The target is an HMA domain-containing protein from Bacillota, possibly just one domain of it. The binding site is a face of beta strands, bordered by loops and helical residues.

Target sequence: MCECCTPKEHLGHLHVSGVSEADLEKLNEVVSSLPGVFRATLADHGESEAVVLFDKRVVSPERIREALAGKGYKVS

The starting minibinder, 93 residues long: SPITSEELAELIEEFGEEAAEELEDEEDAEEVAELGREVAEEIRKLKPSPKRLREAKEMIRKMKGIGFEDFSASEFMRFLEFIYEMVKRSAKN

The two are predicted to dock like this:
């Protein structure tokens, strides 16, 4: 498929490994403070994985990965 | 301040209508507005925890604060689905 013909999406998501429901509140303290990040929640099919939803126009995935790595999270 | 399931449902319906107004394609706009109504109805049935209701309200406030005139219909629908899944998980506990 031609990437130049695909509409550019502004919503992004990142997956964070090793996140239980108990960890989610702490994860959200880290990511929700970043401008452009909406929230993290548990993944649809994973109970040990979170999804961070954000606006690519406001924050880069690199910025989010860096903040999470600094707290010891593993991000794909 | 506490928010009820009915109050969140009304916010979701309103958001769906507002998002629909930003879309040029009439079919896309109707799909987004309809999904907003469907998610709101499911929230009324689920009666999620107060914490999840507040979290969903905050997501809507952030989206409105950033501005969403540049979002596609599919992005609006993914945003609404994300809210629903987040709220649904709390109702199962």
């Amino acid at each position: 498929m031609c990437e130049c013909c695909t509409p550019k999406e502004h919503l992004g998501h990142l997956h964070v490994s090793g996140v239980s429901e108990a960890d989610l509140e702490k994860l959200n303290e880290v990511v929700s403070s970043l401008p452009g990040v909406f929230r993290a929640t548990l993944a649809d099919h994973g109970e040990s994985e979170a999804v961070v939803l954000f606006d690519k126009r406001v924050v880069s995935p690199e910025r989010i990965r860096e903040a999470l790595a600094g707290k010891g999270y593993k991000v794909s | 301040s506490p928010i009820t399931s009915e109050e969140l449902a009304e916010l979701i319906e309103e958001f769906g209508e507002e998002a629909a107004e930003e879309l040029e394609d009439e079919e896309d706009a109707e799909e987004v507005a309809e999904l907003g109504r469907e998610v709101a109805e499911e929230i009324r049935k689920l009666k999620p925890s107060p914490k999840r209701l507040r979290e969903a309200k905050e997501m809507i406030r952030k989206m409105k604060g950033i501005g969403f005139e540049d979002f596609s219909a599919s992005e609006f629908m993914r945003f609404l689905e994300f809210i629903y899944e987040m709220v649904k998980r709390s109702a199962k506990n």

All structures and binding effects described here are inferred by computation, not observed in experiments.

Binder helices 3 and 4 and their connecting loop form the interface. Binder M59, K62, M63, I66 and F79 surround target F38, while binder F82 lies across the strands. Each design is made from the best so far, called the baseline, and compared with it.

What happens with E75→Q/F79→M, both in helix 4? The design scores below the baseline. Binder E75 hydrogen-bonds to the backbone of target H10 and L11, whereas glutamine bonds to that of K8. Methionine keeps the phenylalanine's contact with target F38 but trades L53 for L11. Either edit could be responsible.

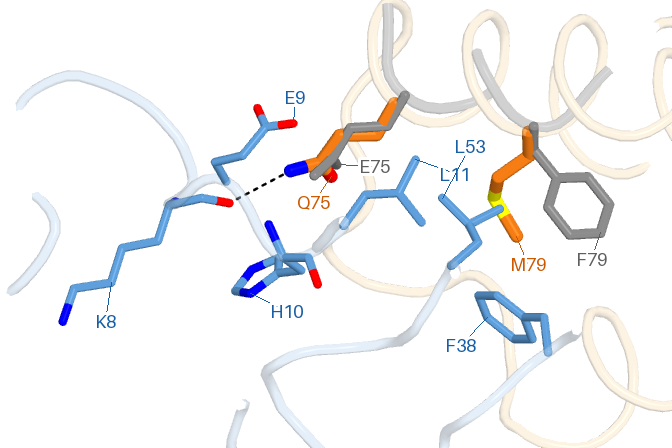
E75→Q/F79→M near target H10, L11, F38 and L53, with old side chains gray, new ones orange and target residues blue. Dashes in these pictures mark polar contacts in a single prediction; the text counts only contacts that most of the models share.

How does F76→T fare in the same helix? It is predicted to be harmful. Neither side chain steadily touches the target, yet binder I66 loses target V58, and binder R89 its salt bridge to target D44. The ring may support the binder's own fold.

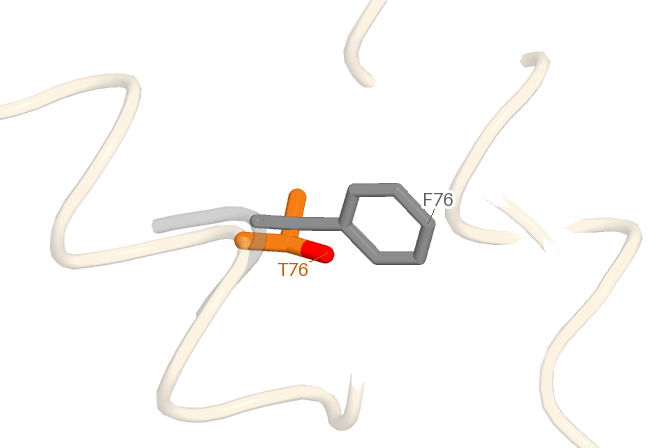
F76→T, with no target residue near enough to draw.

What about E75→L/F82→N? This pair scores far below the baseline, and its placement is too uncertain to read contacts from. Leucine's side chain cannot make the glutamate's hydrogen bonds, and small, polar asparagine seems a poor substitute for a ring covering target R39, A40, T41, V51 and L53.

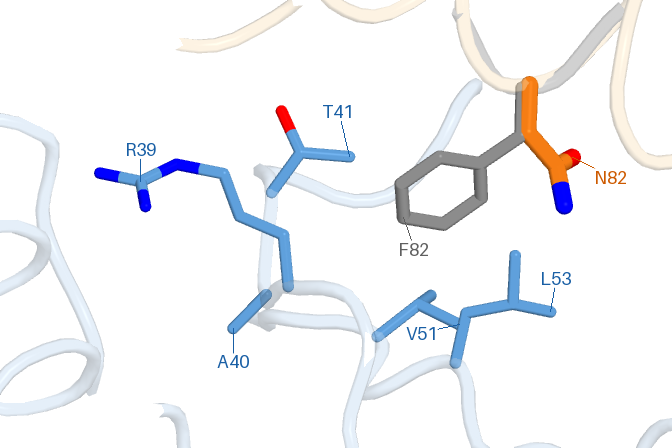
F82→N laid onto the baseline pose, beside target R39, A40, T41, V51 and L53.

Where does E75→H/R89→L land? Far below the baseline, again without a reliable placement. At the far end of helix 4, binder R89 pairs with target D44 and hydrogen-bonds to the backbone of L42 and A43. Leucine can do neither, though its effect cannot be separated from the histidine's.

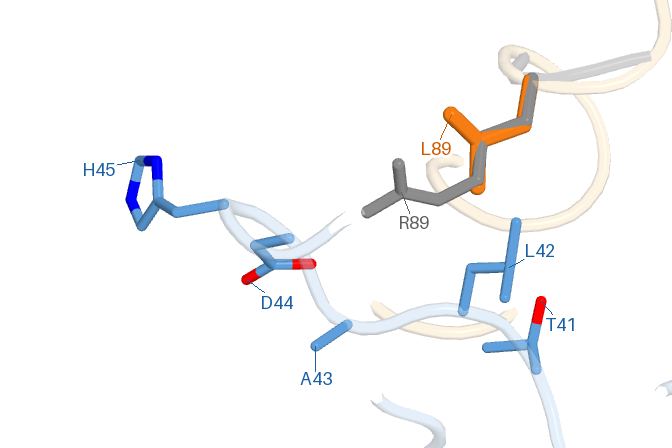
R89→L laid onto the baseline pose, beside target L42, A43 and D44.

In helix 3, what does M63→I do? The edit is predicted to be harmful. Both side chains rest against target F38, but contacts shift elsewhere: binder R78 gains target L11 and H13, while binder M59, I66 and G67 lose target R39, V58 and R57, respectively. Branched isoleucine may seat the helix differently.

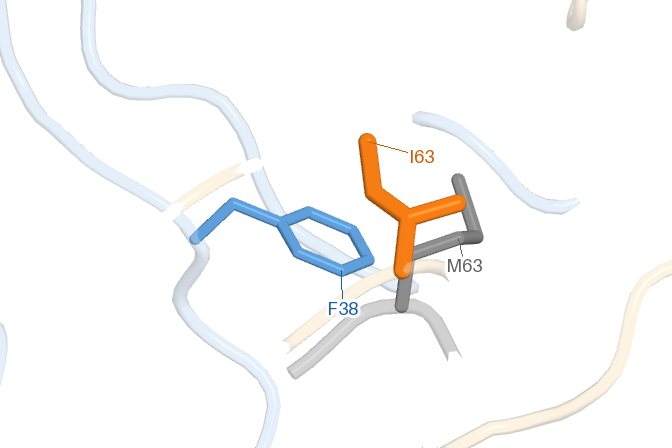
M63→I beside target F38.

And M59→Q, one turn away? It scores below the baseline. Glutamine stays against target F38 and R39 and even adds a hydrogen bond to the R39 backbone. However, the binder loses contacts with target L53, R57 and V58, so the new bond apparently does not repay disturbing a hydrophobic cluster.

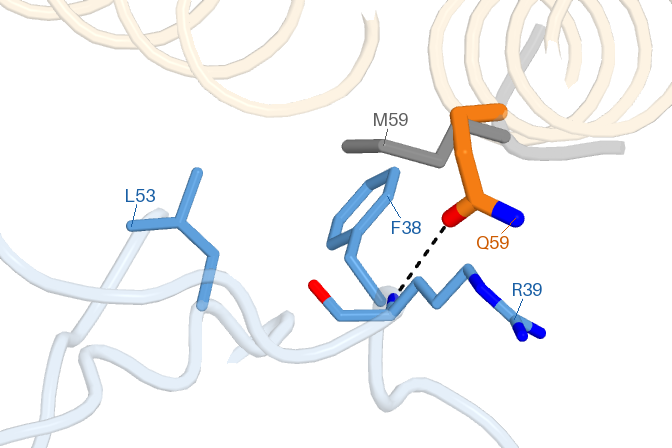
M59→Q beside target F38, R39 and L53.

What follows from M59→R/G67→Y? The pair is predicted to be very harmful, and no dependable arrangement emerges. Arginine would bring positive charge next to target R39. Tyrosine may restrict the loop where binder G67 makes a backbone hydrogen bond to target R57.

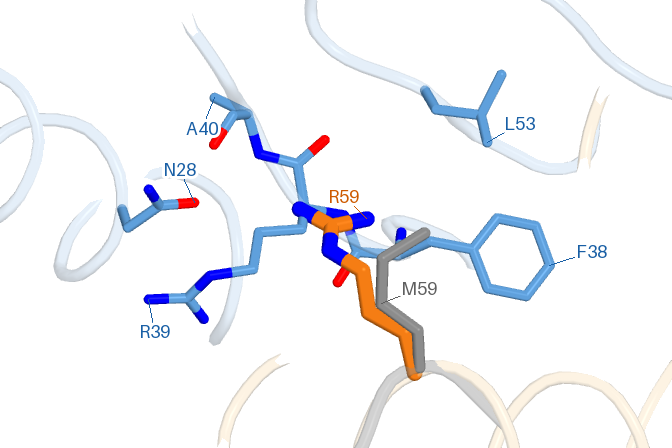
M59→R laid onto the baseline pose, near target F38, R39 and L53.

How does K62→T/R78→K compare? It scores below the baseline. In helix 4, lysine forms a salt bridge with target E9, which the arginine only grazed. In helix 3, threonine still touches target F38 but drops the hydrogen bonds to the backbone of S32 and V37, probably because it is too short.

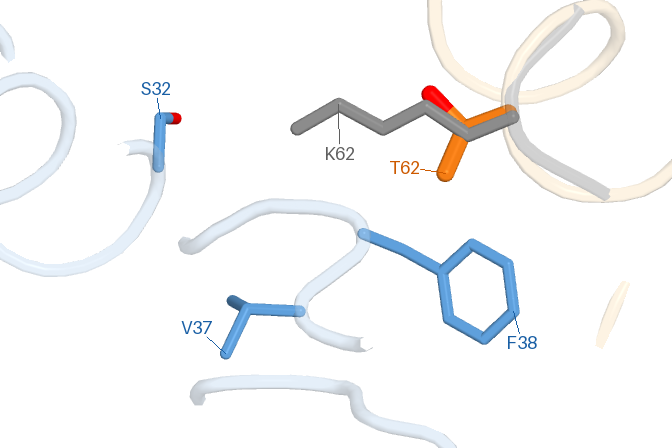
K62→T beside target S32, V37 and F38.

What is the effect of K51→Y/D70→T? Together they are predicted to be harmful. Tyrosine gives up the helix 3 salt bridge to target E25 and makes little contact. In the loop, threonine gains a hydrogen bond to target R57, but binder G67 loses its own, which may cancel the gain.

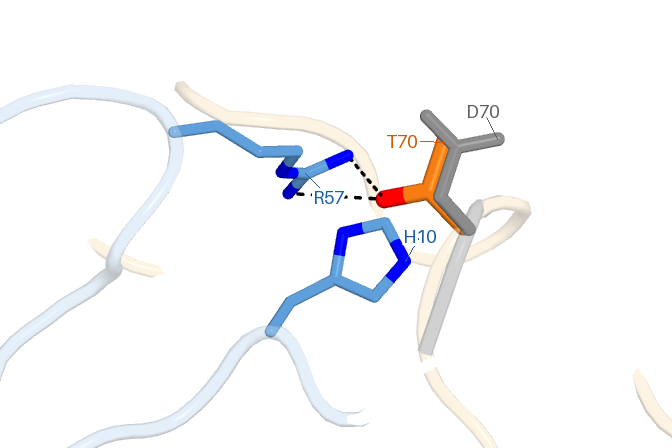
D70→T beside target H10 and R57.

What does E75→Q do alone? The design scores below the baseline. Glutamine removes a negative charge close to target E9, but also loses the bonds to the backbone of target H10 and L11. A carboxylate accepts hydrogen bonds well from backbone amides, and that seems to outweigh the repulsion.

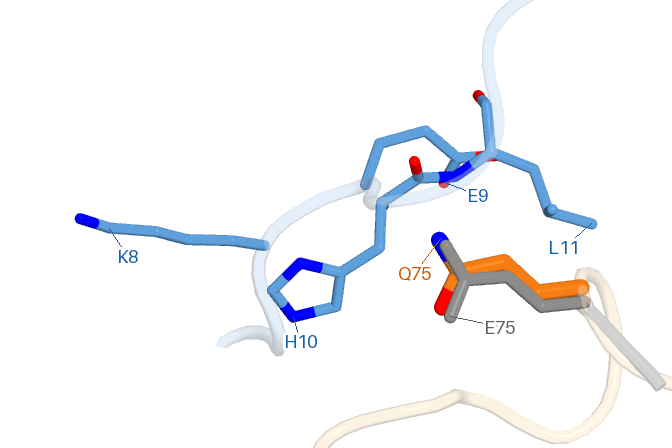
E75→Q beside target K8, E9, H10 and L11.

How about K62→R/D70→Q? This pair is predicted to be harmful. Arginine preserves the lysine's charge but not its bonds to target S32 and V37, and glutamine remains peripheral. Binder M63 and I66 also come away from target F38, suggesting that helix 3 shifts.

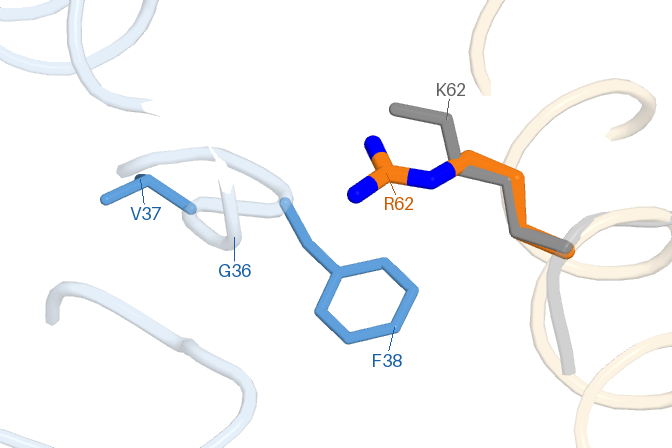
K62→R near target G36, V37 and F38, with the old binder laid onto the new pose.

What comes of D28→E/F71→Y? The design scores far above the baseline and replaces it, so both edits carry forward. Binder position 28, in helix 2, has no lasting target contact before or after. In the loop, tyrosine keeps the ring against target H10 and L11 and adds a hydrogen bond to target D55. Gaining a bond without sacrificing packing is the likelier explanation, although neither edit is tested alone.

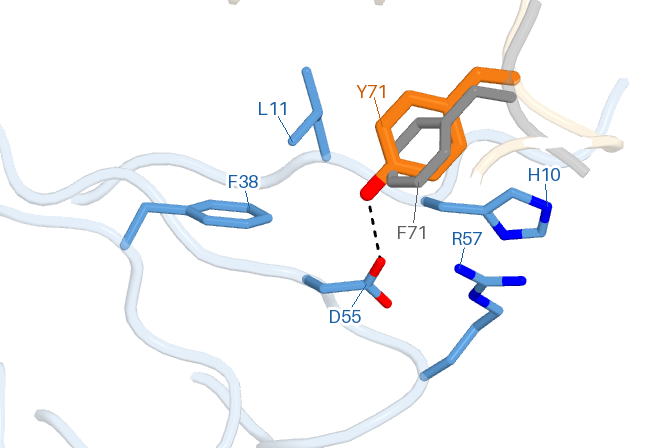
F71→Y beside target H10, L11 and D55.

Next door, what does D70→R bring? It scores below the new baseline. Like aspartate, arginine only brushes target H10 and R57, while binder F82 loses target V51. The local contacts do not explain the result.

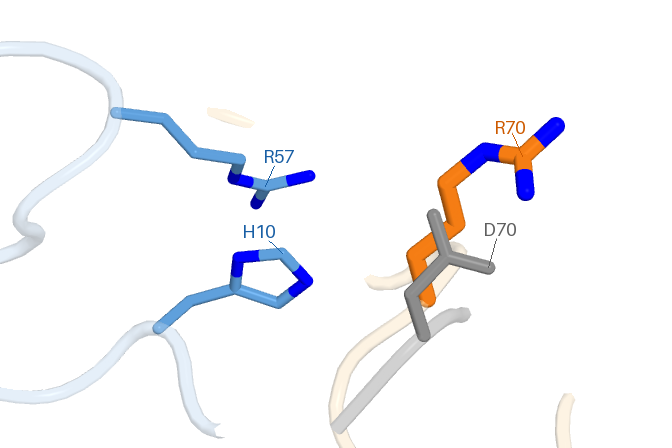
D70→R beside target H10 and R57.

How does E85→L fare in helix 4? It is predicted to be helpful and joins the baseline. The glutamate sat near target D44, also negative, whereas leucine lies against target T41 and D44. The edit plausibly exchanges repulsion for packing, and unlike binder E75, this glutamate had no hydrogen bonds to the target to lose.

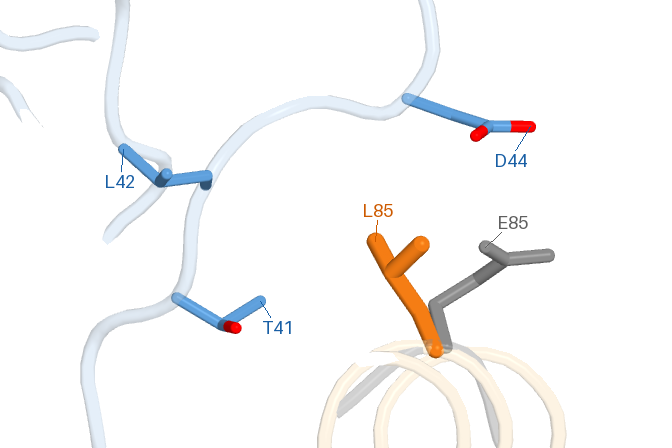
E85→L beside target T41, L42 and D44.

What happens with I66→F/D70→E? The pair scores below the baseline. At the end of helix 3, phenylalanine keeps the isoleucine's contacts and adds target G36 and a backbone hydrogen bond to R57; the glutamate's backbone bonds to target H10. But binder G67 loses target R57 and binder F79 loses target L53, so the additions may displace better contacts.

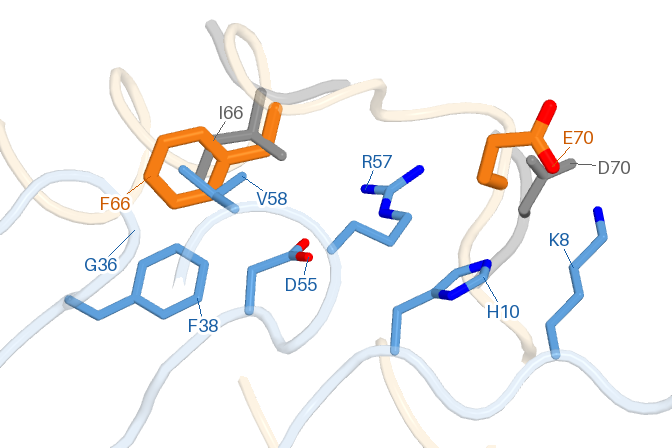
I66→F/D70→E near target H10, G36, F38, D55, R57 and V58.

And R78→L? It is predicted to be harmful. In the current baseline, binder R78 forms a salt bridge with target E9 and leans on L11. Leucine keeps L11 and reaches target L53, but that extra packing seems worth less than the charge pair.

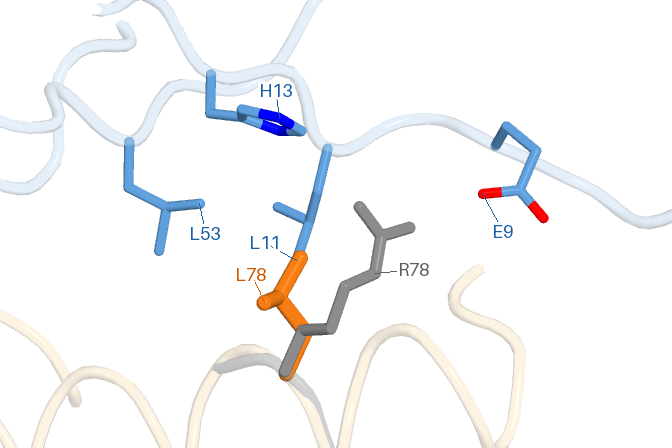
R78→L beside target E9, L11, H13 and L53.

What does Y71→Q do? It scores far below the baseline. Glutamine hardly reaches target H10 and L11 and lacks the bond to D55, while binder K62 loses its bond to target S32. A polar group without the ring appears insufficient here.

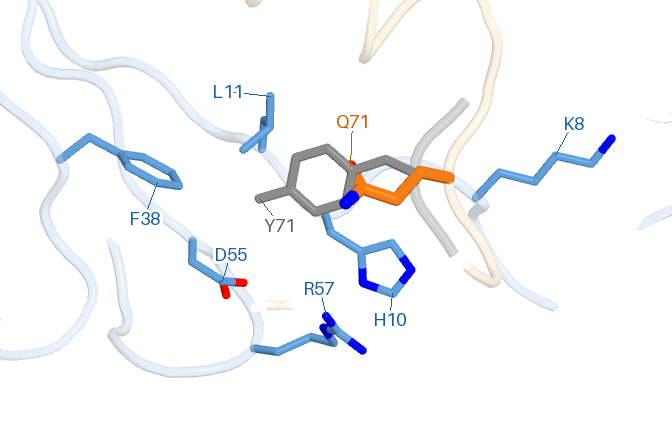
Y71→Q beside target H10, L11 and D55.

The best design overall carries D28→E/F71→Y/E85→L. It scores far above the start, and its interface is predicted with confidence.

Its sequence: SPITSEELAELIEEFGEEAAEELEDEEEAEEVAELGREVAEEIRKLKPSPKRLREAKEMIRKMKGIGFEDYSASEFMRFLEFIYLMVKRSAKN

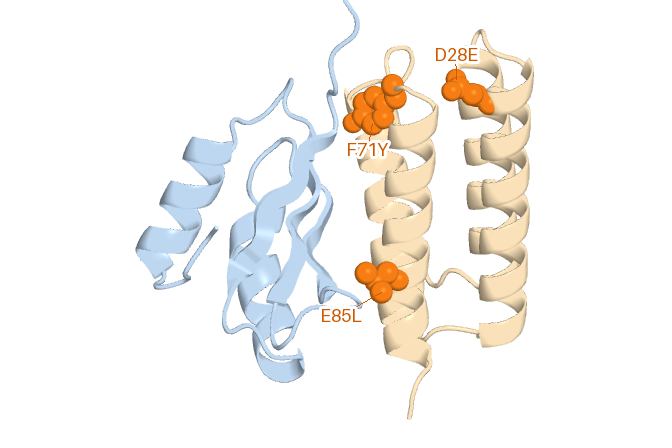
The final complex, with the target pale blue, the binder pale orange and the side chains of D28→E/F71→Y/E85→L as orange spheres.

For this target, the predictions favor a hydrophobic centre: binder M59, M63, I66 and F79 around target F38, with binder F82 and M86 across the strands and leucine at 85 beside target T41 and D44. At binder position 71 they favor tyrosine, which both covers target H10 and L11 and bonds to D55.

Around that centre, they favor specific polar side chains: binder K62 and E75 for the target's backbone, and binder R78 for target E9. The best design also has salt bridges from binder K51, E55 and R89 to target E25, R39 and E21, respectively, though none is tested separately.

They disfavor polar or reshaped side chains in the centre, an acid beside target D44, and giving up established hydrogen bonds or salt bridges for extra packing. Binder D70 and F76 also appear best kept, despite having little direct contact with the target.